# Designing a helical minibinder against ACR from Methanosphaera

The target was ACR, a protein from the archaeon Methanosphaera, and the sequence used may cover just one of its domains.

Target sequence: MYELVIYNNKIEQKHIKLEYASNFYKRLIGLMFKNTIKPLLFTQKTSKRHFSSIHTFFMKKTIDILYISEDNKILEYVTLPPWKMYIPKNNQTKYIIELPKNTIKKNKITTNTTIEVVKRI

Starting binder, 67 residues: QTIIDKFKSFLRFIYSAIKGNIEYIDEEDRKAIAKLLYEIADYAVKNGIIDEEIEKLFEKVFKLLKQ

The predicted pose of the binder on its target:
Amino acid sequence: MYELVIYNNKIEQKHIKLEYASNFYKRLIGLMFKNTIKPLLFTQKTSKRHFSSIHTFFMKKTIDILYISEDNKILEYVTLPPWKMYIPKNNQTKYIIELPKNTIKKNKITTNTTIEVVKRI
Amino acid sequence: QTIIDKFKSFLRFIYSAIKGNIEYIDEEDRKAIAKLLYEIADYAVKNGIIDEEIEKLFEKVFKLLKQ
């Protein structure tokens, strides 16, 4: 099981449970057709930007997307409506996290926010 | 952008994604993708979201999955 841990300050933490796209089909379909957006994690084998593209074809809702490096740095983020594609500007992406709309705003996430992508038992 | 154009963009994306990863897609995933694409094709025909290019794009993707 994976989680996104968000540190707002030394005494506060937020934990977001992540579904994991474990095979090619799950990676291809992503959150297509979903009425309820559950946070979804992708792990990348290569950091080249063109291999980290995200699509929202057949999606019912707008989502927030975080691009995270292997050392848990937020490289960039975007909010993407249905029927769009996005190619990240960075070549360092290890983790891609798709989140419900407004997760970035509610948690005041910026590229300076301390986070951790954690695998749990 | 029209719904026909959106379907073409989707099919081109799917073709490129499968072609670039074909050697790493196992039989279970190939079957799941084919089933999804049949359902999407049926939806497209029933809703008039079809033209010659869309038909050719579906054919290309199905041919790729069968190799």

The site was largely hydrophobic. The binder's first helix lay across target F24 and L28 and a loop surface formed by M32, H55, F57, F58, W83 and M85, while its second helix met target N23, F24, Y25, L28, F33 and F58. Every structure and effect on binding described here is a model's prediction, presumably a reasonable guess but never a measurement.

Each round mutated the current lead, the best design up to that point, and was compared with it. All mutations were in the binder.

## The hydrophobic face

Round 1 introduced I33L in the second helix and was predicted to impair binding severely. Leucine touched target F24, Y25 and L28 just as isoleucine had, and binder L36 even gained target I29. The contacts did not explain the loss, though isoleucine's branching near the backbone may have fitted better.

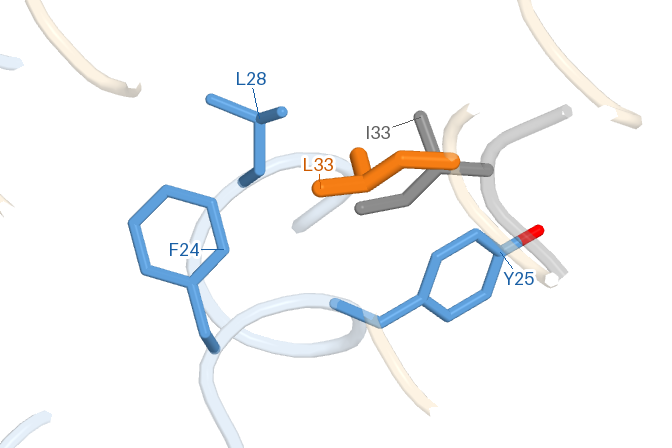
I33L beside target F24, Y25 and L28, with the old side chain gray, the new one orange and target residues blue. These views use one predicted model apiece and draw its polar contacts as dashes; the text counts only contacts that most of the models share.

Round 2 tested F13V in the first helix, and predicted binding was much weaker. The phenylalanine had rested against target L28, H55, F57 and M85, whereas the valine variant could not be placed reliably. Valine was probably too small to span that surface.

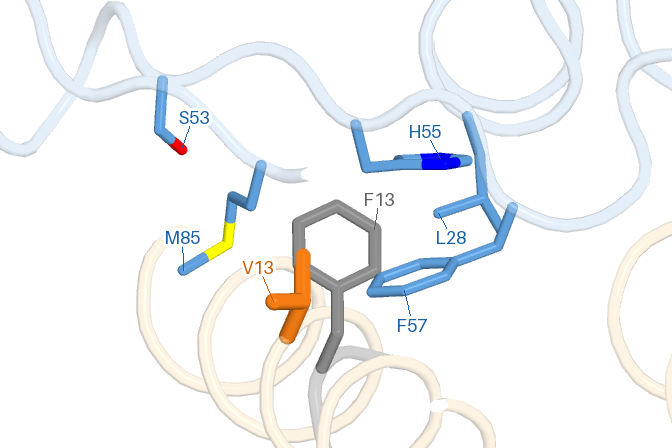
F13V with target L28, S53, H55, F57 and M85.

Round 3 combined D29Y with I33L and was computed to be highly unfavorable, leaving the binding mode uncertain. Binder D29, in the second helix, had touched target N23 and Y25 and hydrogen-bonded to the backbone of F24. Since I33L was already costly alone, the tyrosine's share could not be judged.

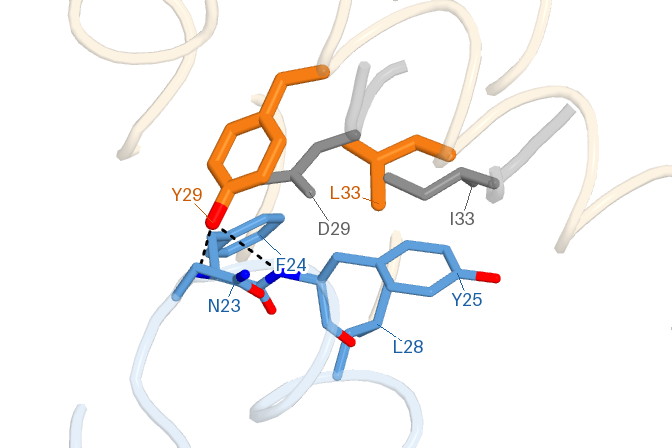
D29Y and I33L near target N23, F24, Y25 and L28.

## The middle of the first helix and its neighbors

In round 4, A17K was predicted to improve binding. Alanine had only grazed target F24 and L28. Lysine lay along L28 and hydrogen-bonded to the backbones of target F51 and S53 and to the S53 side chain, while binder F13 gained target S53 and I54. Lysine's hydrocarbon stem and amino tip plausibly suited a spot where a greasy surface bordered free oxygen atoms. This design became the current lead.

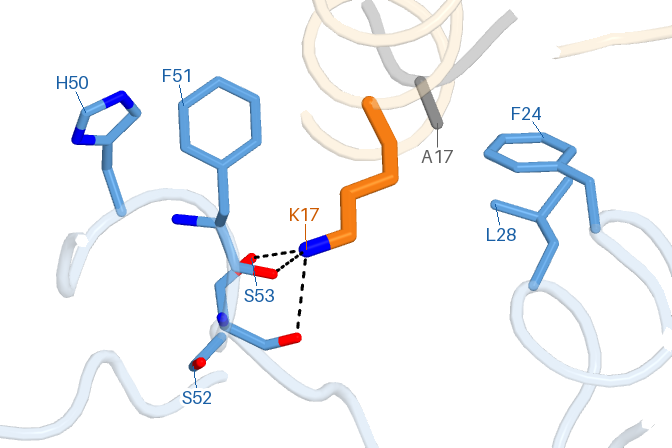
A17K among target F24, L28, H50, F51, S52 and S53.

Round 5 made L36Q in the second helix, which was expected to hurt. Leucine had leaned on target Y25; glutamine hydrogen-bonded to it and touched target I29 and F33. Binder I18 and I40 also gained contacts, but F13 lost target S53 and K17 lost its bond to that residue's backbone. The new hydrogen bond may not have repaid those losses and the cost of putting an amide among hydrophobic groups.

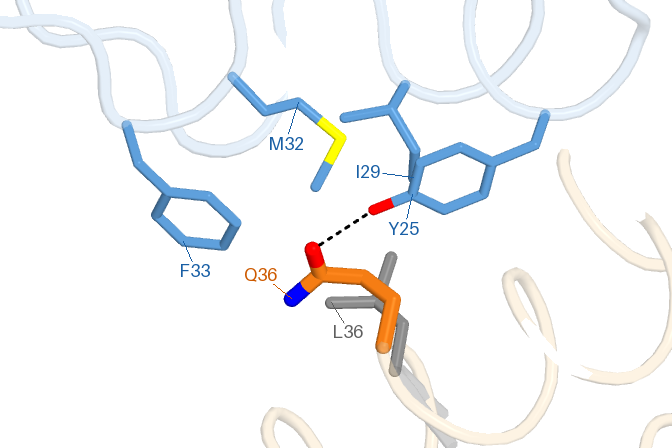
L36Q with target Y25, I29, M32 and F33.

Round 6 paired K17L with D29K, and predicted binding fell sharply, with no trustworthy placement of the binder. Leucine could not make the lysine's hydrogen bonds, and the reversed charge at position 29 probably disrupted the bond to the target F24 backbone. Either could have been responsible.

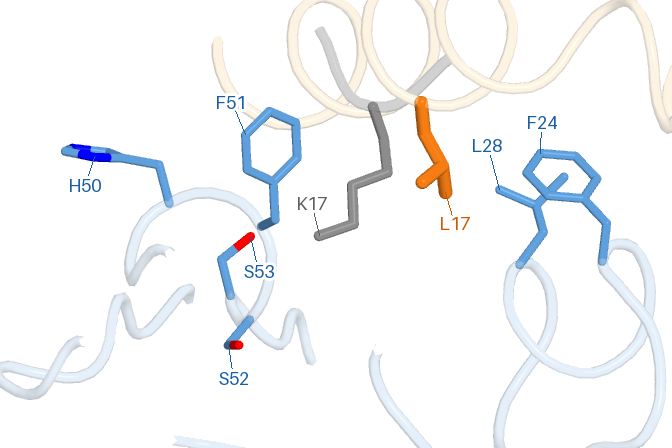
K17L near target F24, L28, H50, F51, S52 and S53.

## Along the length of the first helix

Round 7 brought S9N and Y24E, one toward each end of the helix, and was computed to be favorable. Asparagine touched target F57 as serine had. Binder Y24 had lacked a stable partner, but glutamate formed a salt bridge with target K45, and binder K17 settled against target S53. The charge pair was the likelier cause, although neither mutation was tested alone. Both entered the current lead.

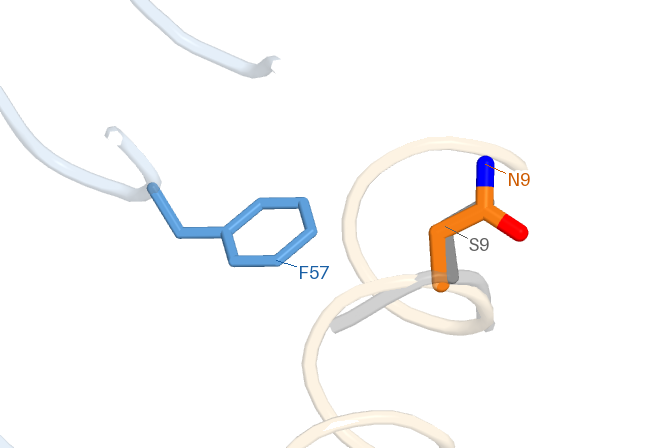
S9N beside target F57.

With F13Y and K17Q in round 8, predicted binding was weaker. Tyrosine kept target H55, F57 and M85 but lost S53 and I54. Glutamine kept L28 but none of the lysine's hydrogen bonds, suggesting that a shorter, neutral polar group was a poor substitute, though the two effects were not separated.

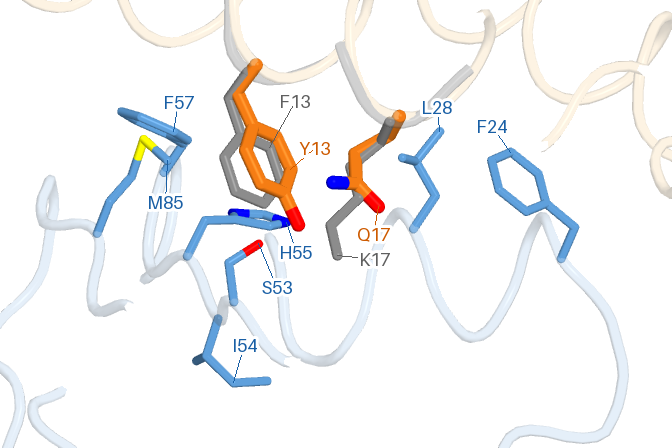
F13Y and K17Q with target F24, L28, S53, I54, H55, F57 and M85.

Round 9, K17M with V45S, was expected to hurt a great deal. Methionine touched target F24 and L28 without hydrogen bonding, and binder F13 lost target S53 and I54. Binder position 45, in the second helix, had no lasting target contact before or after, so any cost of serine was presumably indirect, perhaps through a less stable fold.

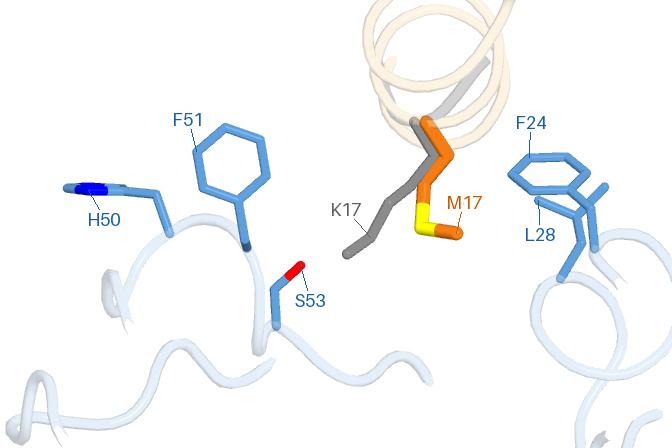
K17M with target F24, L28, H50, F51 and S53.

The F13V and L36P mutations of round 10 were predicted to impair binding heavily, and the model found no dependable arrangement of the complex. Valine removed the ring that covered target S53, I54, H55, F57 and M85, a substitution already damaging alone. Proline replaced a leucine touching target Y25 and F33 and may also have distorted the second helix.

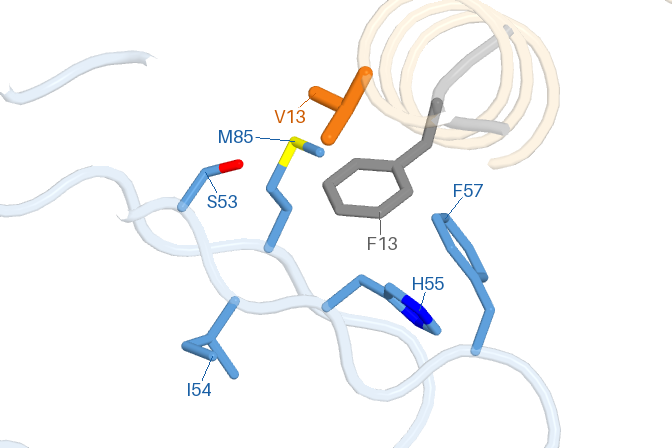
F13V with target S53, I54, H55, F57 and M85.

Round 11 introduced G20L and E24D, and predicted binding was stronger. Glycine had hardly reached target F51, whereas leucine rested against both H50 and F51. Aspartate preserved the salt bridge to target K45 but gave up glutamate's additional packing there, and binder K17 lost its packing against target S53 while keeping its hydrogen bonds. Leucine probably helped by covering more surface and steadying the helix, although it was not tested alone. The pair was carried into the current lead.

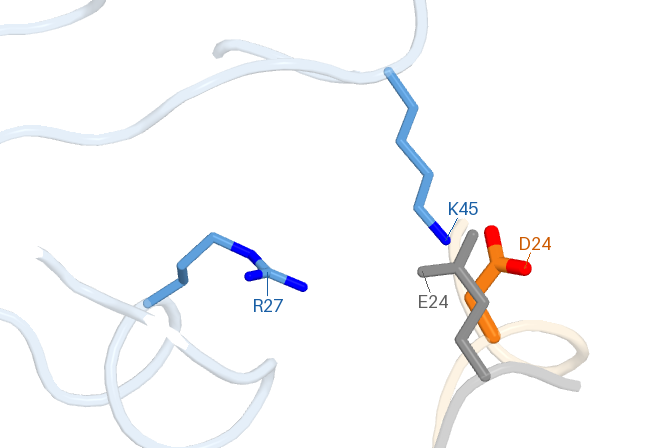
E24D with target R27 and K45.

## Aromatic contacts across the site

Round 12 combined F13Y with A32E and left predicted binding about the same, so the current lead stayed. Tyrosine retained all the phenylalanine's partners and added hydrogen bonds to the side chain and backbone of target S53. Glutamate, in the second helix, touched target Y25 as alanine had. With K17 present, tyrosine appeared to be tolerated, though a gain from one mutation could have hidden a loss from the other.

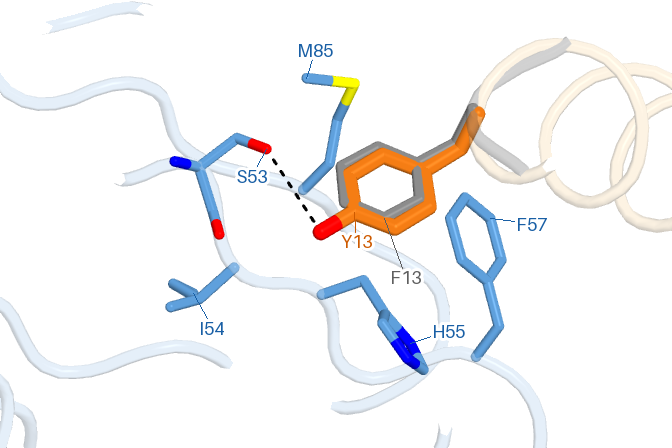
F13Y against target S53, I54, H55, F57 and M85.

F13H, in round 13, was computed to be strongly unfavorable. Histidine still met target H55, F57 and M85 but no longer S53 or I54. Together with the valine and tyrosine results, this suggested that the position needed a large, mostly nonpolar ring.

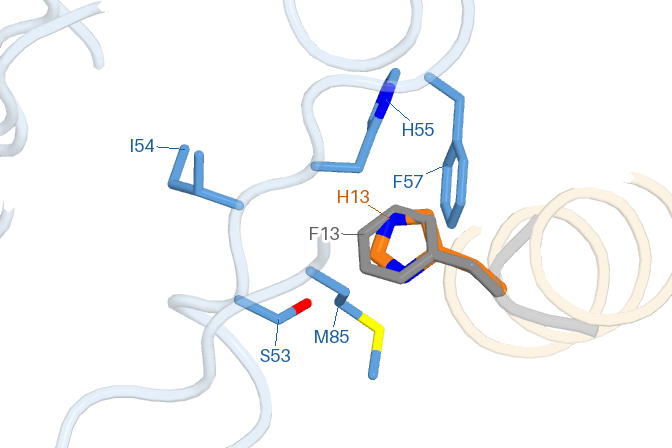
F13H with target S53, I54, H55, F57 and M85.

Round 14 tested F7A with K17M and was predicted to impair binding. Alanine, early in the first helix, gave up the phenylalanine's contact with target F58. Methionine lost the lysine's hydrogen bonds and only brushed the surrounding residues, while binder L36 gained target I29. Both mutations removed interactions, so neither could be blamed alone.

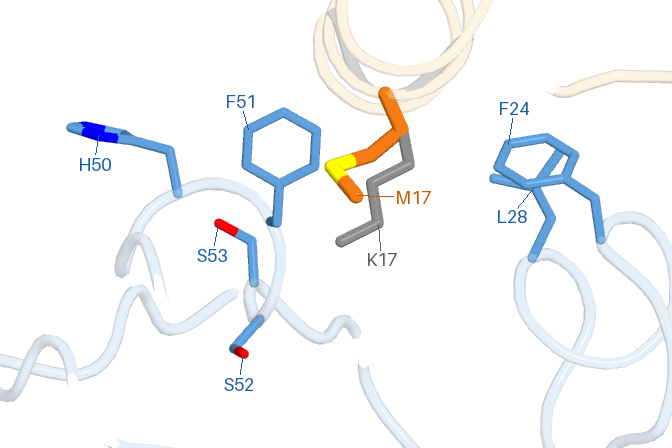
K17M among target F24, L28, H50, F51, S52 and S53.

In round 15, N21F was expected to make little difference and was not kept. Phenylalanine touched target F24 and F51, as asparagine had from this spot late in the first helix, but neighboring binder L20 lost target H50. Any benefit of the ring may have been offset by that loss.

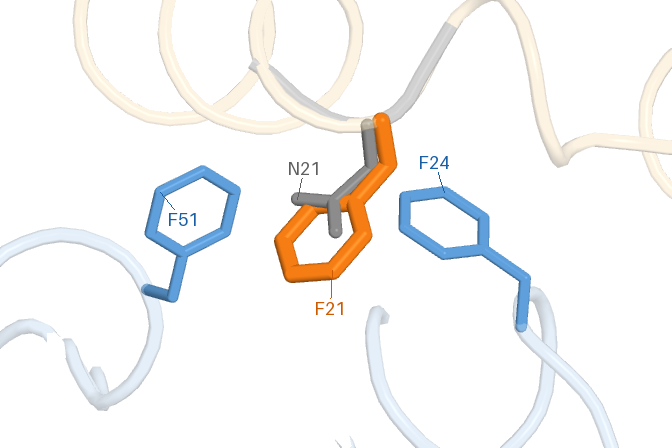
N21F beside target F24 and F51.

Round 16 paired F10M with D29R, and predicted binding was far weaker, with the binder's position left in doubt. In the first helix, F10 had contacted target M32, F57 and F58, a fit that flexible methionine might not reproduce. Arginine replaced the aspartate that bonded to the target F24 backbone. Their separate contributions remained unknown.

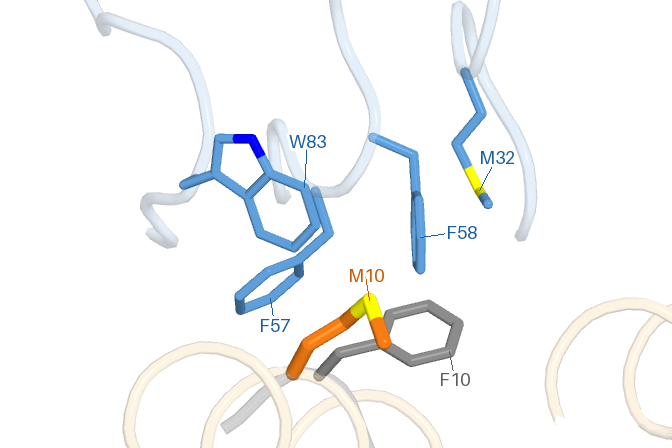
F10M, overlaid on the earlier design's pose, with target M32, F57, F58 and W83.

## The whole interface

The best design overall came from round 11 and differed from the start by S9N, A17K, G20L and Y24D. Its predicted binding was much stronger than the starting binder's, and its interface was modelled with confidence.

Final sequence: QTIIDKFKNFLRFIYSKIKLNIEDIDEEDRKAIAKLLYEIADYAVKNGIIDEEIEKLFEKVFKLLKQ

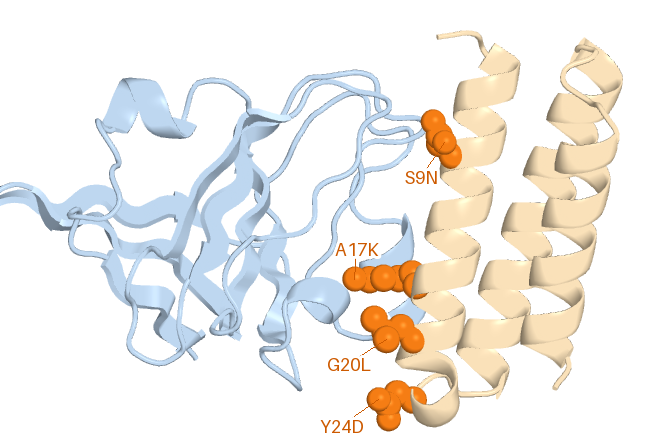
The final complex, with the target pale blue, the binder pale orange and the side chains that differ from the start shown as orange spheres.

The predictions favored a hydrophobic center with well-placed polar groups around it. At binder position 13, that meant phenylalanine, or possibly tyrosine, against target S53, I54, H55, F57 and M85. At position 17, it meant lysine crossing target L28 to hydrogen-bond with F51 and S53. In the second helix, I33 was preferred to leucine against target F24, Y25 and L28, and L36 to glutamine beside Y25 and F33.

Evidence from paired mutations was less direct. It supported leucine at binder position 20 against target H50 and F51, an acidic residue at 24 facing target K45, and keeping binder F7 and F10 by target F58. Every variant lacking binder D29 fared far worse in the predictions, though each carried another mutation.

The predictions argued against a small or polar replacement for the ring at binder position 13, such as valine or histidine, and against neutral residues at 17. More tentatively, they disfavored bulky or positive residues at 29 and proline within the second helix.